An arginine on a loop stood out among the acidic, polar and hydrophobic residues of the binding site on the target, a DUF3892 domain-containing protein from Aquabacterium sp.

Target sequence: MSSYLVTEVSWSTHKSRVERIKWAPIAAPINGTVFDGELQVADVNDALAALARGDDVYARRYVDDPQVTPTRLRRVVNKQGHEVLESAEPSHPLTDLPEF

Starting minibinder, 92 residues: GPPEFVVPLPAEPGSSVTFRLPAGMVLEAKRENHSKDEDLYLFTLTKDGREKKASMLAPKTAPPRYRVRVLSDDEVEITFAGERFAIRLPPQ

In silico complex, binder last:
């Protein structure tokens, strides 16, 4: 089982879904600042595949509170039947992440 | 104890600083802009064609230096901006 942290997102036309991500693997415990490797641009489907095989994917929280943990992400099927990446915490949506 | 060094980081985004360590290891730290408040640092440890990278987000206000402790002939520990982590070269 591996864990990954997403630091930035790129949206599809009309911002209907995340299309690309910047991410890197991380080791436990998850702190949101140190990554095991280089941040890489990837297709969102790489994160969806990681989730499908049982890996964890998180979104970085950009706040001043040192007690804040990264937000868990999940794979969801939308109304059109497509898999999309979504925050598991409605109060911390992917629109909180910086865009690239 | 293990050898320890205080190493400069680039004072501004867009450049890198390389430092030679014992046992033929070389450590490079590259600094890039990330956001209004943070920069991204990429640390690359190399020896004899082996390479391992780690990266870190840190406040722009962090002093531009870090500590390196040599743990072995193929592993270092970095202390920077309140974080401590290891970089270990892959086996040959």
């Amino acid at each position: 089982m591996s864990s990954y942290l997403v630091t930035e997102v790129s949206w599809s036309t009309h911002k209907s879904r995340v299309e690309r991500i910047k991410w890197a693997p991380i080791a436990a415990p998850i702190n949101g600042t140190v990554f095991d490797g280089e941040l890489q641009v990837a297709d969102v489907n790489d994160a969806l595949a990681a989730l499908a095989r049982g890996d964890d994917v998180y979104a970085r929280r950009y706040v001043d509170d040192p007690q804040v943990t990264p937000t868990r992400l999940r794979r969801v099927v939308n109304k059109q039947g497509h898999e999309v990446l979504e925050s598991a915490e409605p109060s911390h949506p992917l629109t909180d992440l910086p865009e690239f | 104890g293990p050898p320890e060094f205080v190493v400069p980081l680039p004072a501004e985004p867009g450049s890198s600083v390389t430092f030679r360590l014992p046992a033929g290891m070389v450590l490079e730290a590259k600094r890039e802009n990330h956001s209004k408040d943070e920069d991204l640092y990429l640390f690359t440890l190399t020896k004899d064609g082996r390479e391992k990278k780690a990266s870190m987000l840190a406040p722009k206000t962090a002093p531009p230096r870090y500590r390196v402790r040599v743990l072995s002939d193929d592993e270092v520990e970095i202390t920077f901006a309140g974080e401590r982590f290891a970089i270990r070269l892959p086996p040959q």

Nothing was measured experimentally; all structures and binding effects were computed.

The first variant, L57A+F85K, altered binder L57, which packed against target F35 and R60 and paired with the T33 backbone, and binder F85, which rested on target V34. Relative to the starting design, it was predicted to strongly disfavor complex formation. No reliable pose emerged, perhaps because two hydrophobic contacts were weakened at once.

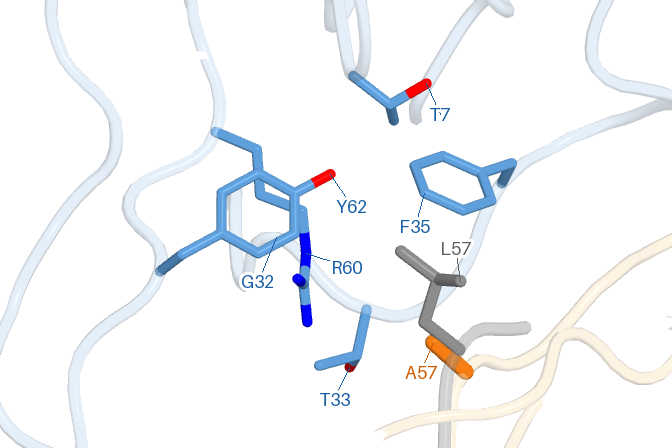
L57A overlaid on the earlier pose near target T33, F35 and R60, with the old side chain gray, the new one orange and target residues blue. In every panel, a dashed line is a polar contact in that particular model; a bond that most other predictions lack is treated as absent in the text.

H34F+K52H replaced a loop histidine hydrogen-bonded to target Y62 and a lysine salt-bridged to target D36. Applied to the starting design, it favored predicted binding and became the best design so far. Binder F34 packed against target E8 and Y62, while H52 hydrogen-bonded to D36. Aromatic packing may have helped, although neither mutation was tested alone.

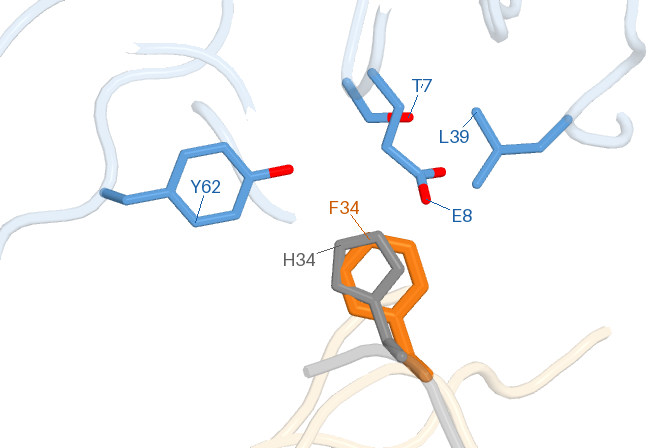
H34F beside target E8 and Y62.

E38F+A54E changed binder E38, which formed a salt bridge with target R60, and A54, which grazed target F35 and G37. The pair was a large computed loss for binding. The complex could not be placed confidently, plausibly because the salt bridge was gone and a new negative charge approached an acidic loop.

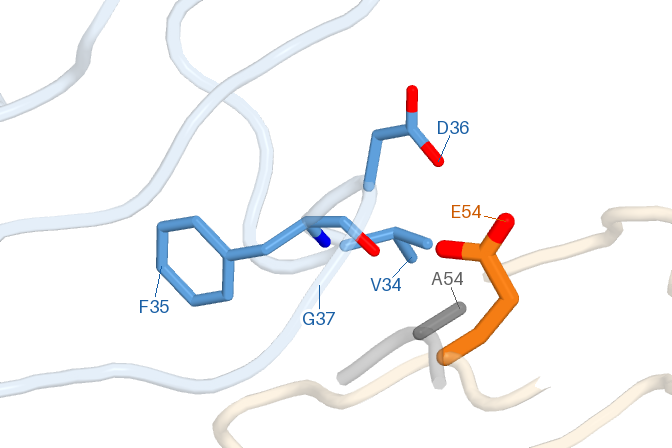
A54E beside target F35, D36 and G37.

M56F+L57Y enlarged two binder residues, the first lying against target V34 and the second against F35 and R60. In the model, it seemed unfavorable to binding. F56 still met V34, and Y57 added contacts with target T7 and L39 but lost the backbone bond to T33. The bulkier rings may have disturbed the strand pairing.

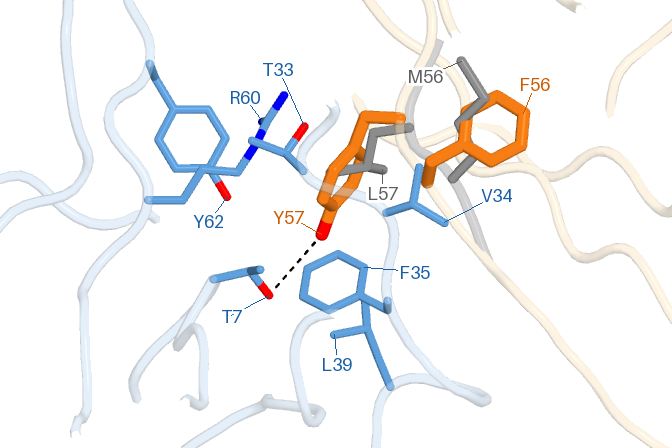
M56F+L57Y near target T7, V34, F35 and R60.

E38Q+K53T neutralized the partner of target R60 and replaced a lysine whose backbone paired with target G37. Relative to the best design so far, it was predicted to disfavor complex formation sharply. No dependable pose resulted. Glutamine retains glutamate's size, so the missing charge was a likely cause, though K53T could have contributed.

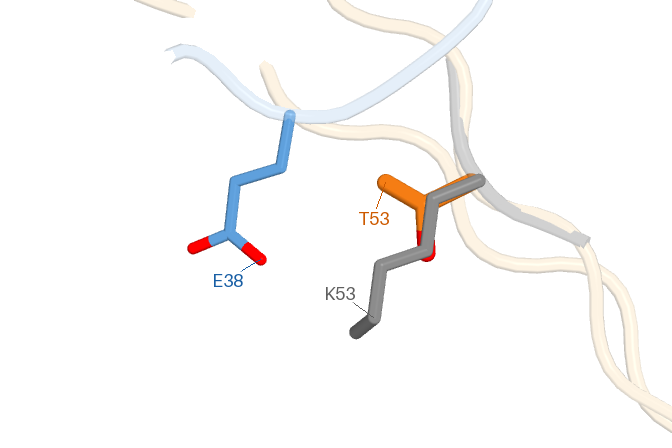
K53T overlaid on the earlier pose near target E38.

F34Y+E83Q modified the ring against target E8 and Y62, and a glutamate that hydrogen-bonded to target N31 and T33 and touched V34. The variant was computed to be roughly binding-neutral and was not kept. Y34 left Y62 and hydrogen-bonded to target T7 and E8, while Q83 lost the T33 bond. New and lost contacts may have balanced.

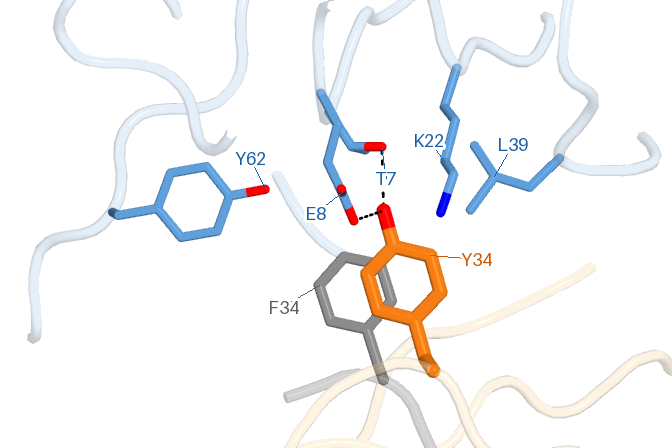
F34Y among target T7, E8, K22 and Y62.

E38F+H52R replaced the binder's salt bridge partner for target R60 and its hydrogen bond partner for D36. This was a large predicted loss for binding. F38 lay against target Y62, V63 and P66, and R52 scarcely reached D36. The added packing apparently could not repay the two lost polar interactions.

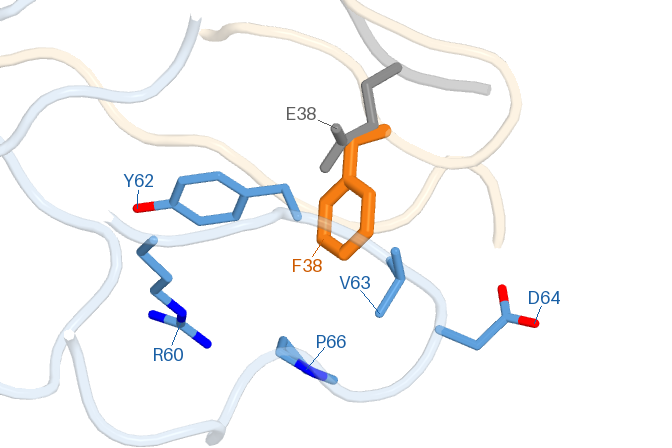
E38F near target R60, Y62, V63 and P66.

F34N+L42H put polar residues where binder F34 met target E8 and Y62 and binder L42 met target E38. The model found it highly unfavorable to binding. N34 hydrogen-bonded to target E8 and K22, but H42 made only glancing contact. The new bonds were probably poor substitutes for nonpolar packing.

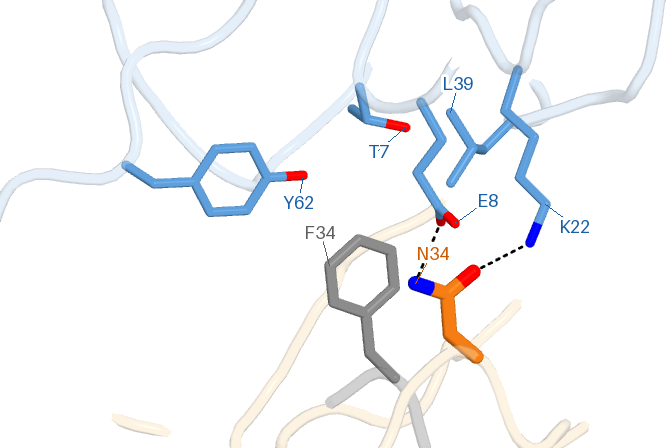
F34N near target E8, K22 and Y62.

L40Y+E83R changed the leucine against target L39 and the glutamate contacting target N31, T33 and V34. It was predicted to favor complex formation and became the best design so far. Y40 retained the L39 packing and hydrogen-bonded to that residue's backbone, while R83 bonded to the target G32 backbone and lay along G32 and V34. Together, these gains presumably outweighed the loss of binder S55's backbone pairing with G37 and of L57's contacts with T33 and F35.

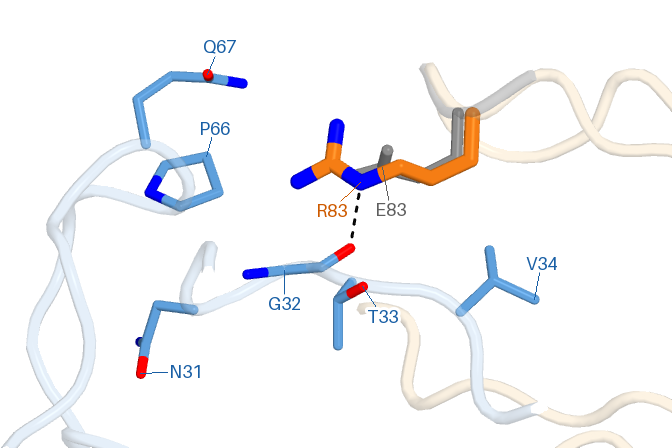
E83R beside target N31, G32, T33 and V34.

P8E+F34L altered a proline with no lasting target contact and the ring against target E8 and Y62. Applied to the best design so far, it disfavored modelled binding. The new glutamate also made no stable contact, and L34 only brushed target E8. Leucine may have been too small to reach Y62.

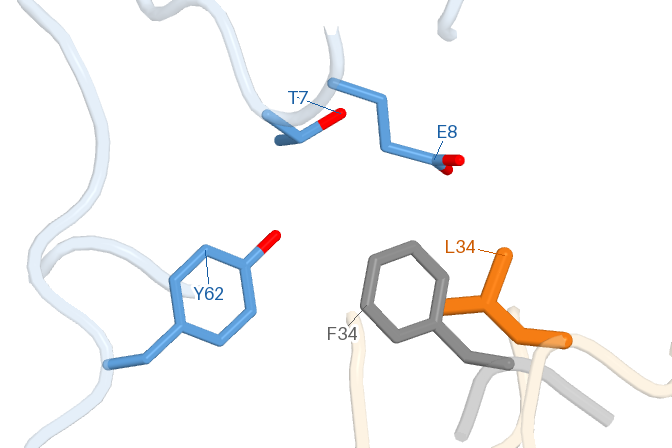
F34L near target T7, E8 and Y62.

F34K+S55L replaced the same ring and a serine hydrogen-bonded to the backbone of target F35 and G37. It was a heavy computed loss for binding, with no trustworthy pose. Beyond the lost aromatic packing, leucine lacks serine's hydroxyl and may have crowded the paired backbones.

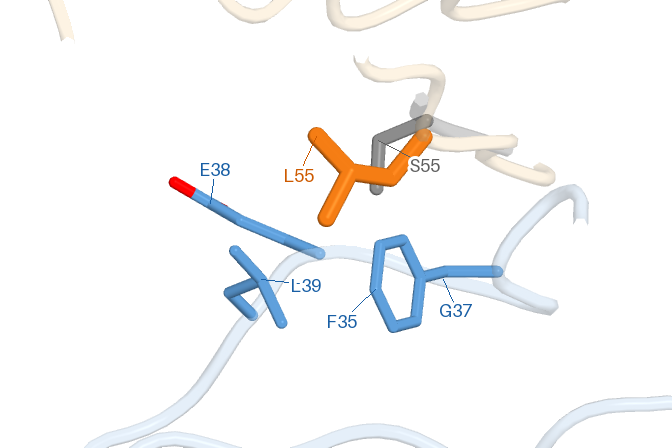
S55L overlaid on the earlier pose near target F35, G37 and L39.

K53H+S55E changed that serine and binder K53, which paired with target G37 and now formed a salt bridge with target E38. It appeared very unfavorable to predicted binding. No confident arrangement was found, possibly because removing a positive charge and adding a negative one suited target D36 and E38 poorly.

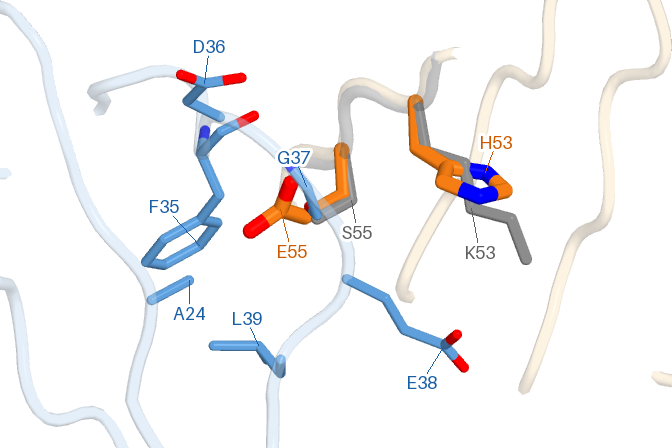
K53H+S55E overlaid on the earlier pose near target D36, G37 and E38.

H52Y+M56L replaced the histidine bonded to target D36 and a methionine that now only skimmed target T33, V34 and F35. It left predicted complex formation essentially unaffected and was not retained. Y52 kept a hydrogen bond to D36 and L56 packed against V34, suggesting some tolerance at both positions.

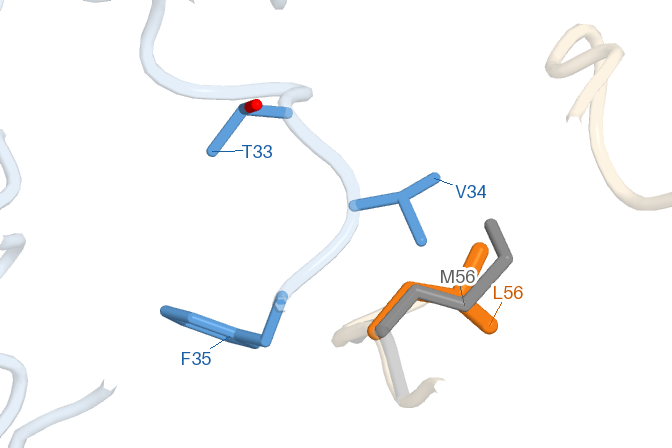
M56L beside target T33, V34 and F35.

L57A+F85D shortened the leucine against target R60 and put a charge in place of the ring on target V34. It strongly disfavored computed binding. As with L57A+F85K, no reliable pose emerged. Lost hydrophobic contact was the likely cause, but the two positions could not be separated.

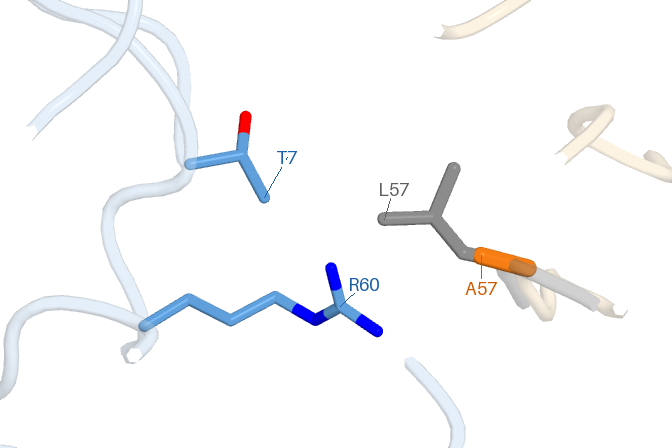
L57A overlaid on the earlier pose near target T7 and R60.

E38H+F85L altered the binder's partners for target R60 and V34. The result was a large predicted loss for binding. L85 still packed against V34, whereas H38 had no persistent target contact, which again implicated the salt bridge.

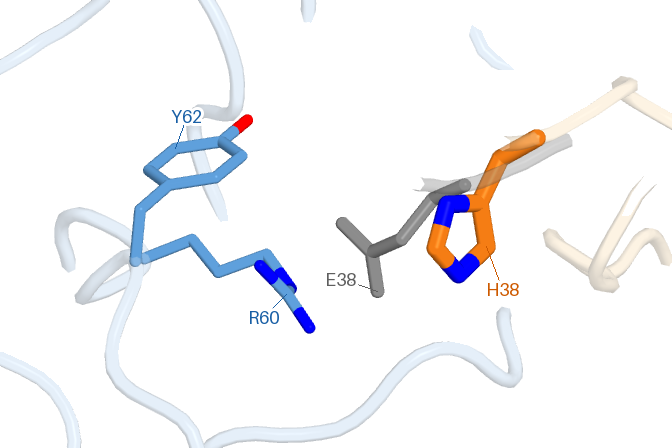
E38H near target R60 and Y62.

Y40D+L42M replaced the tyrosine that packed against and hydrogen-bonded to target L39, and the leucine on target E38. In the model, it was markedly unfavorable to binding. M42 preserved its contact, but D40 hardly reached L39. A short acidic side chain probably sacrificed packing and may have been repelled by target E38.

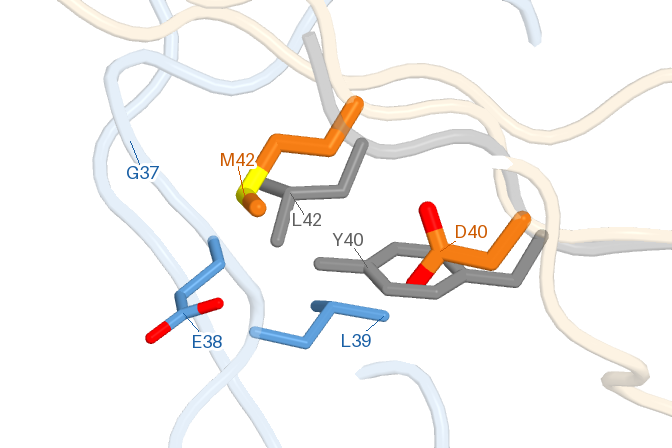
Y40D+L42M beside target G37, E38 and L39.

The best design overall carried H34F+L40Y+K52H+E83R. It had a confidently modelled interface and was predicted to bind far better than the starting design.

Final sequence: GPPEFVVPLPAEPGSSVTFRLPAGMVLEAKRENFSKDEDYYLFTLTKDGREHKASMLAPKTAPPRYRVRVLSDDEVEITFAGRRFAIRLPPQ

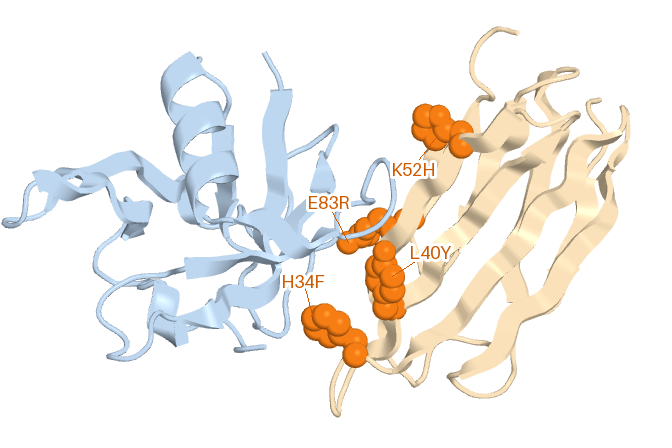
The final complex, with the target pale blue, the binder pale orange and the mutated side chains as orange spheres.

The predictions favored a binder strand paired with the backbone of target F35 and G37, with a small serine at position 55 and a lysine at 53 facing target E38. They also favored glutamate at binder position 38, opposite target R60: every variant that replaced it fared far worse, although each carried a second mutation.

Around this core, the preferred binder had a six-membered aromatic ring at 34 near target E8, tyrosine at 40 on target L39, and hydrophobic residues at 42, 57 and 85 against target E38, R60 and V34, respectively. Histidine or tyrosine at 52 served target D36, and arginine at 83 reached the target G32 backbone. With the caveat that all mutations came in pairs, the predictions argued against removing the charge at 38, enlarging 55, shrinking 57, giving up the ring at 34, or placing an acid at 40 or either charge at 85.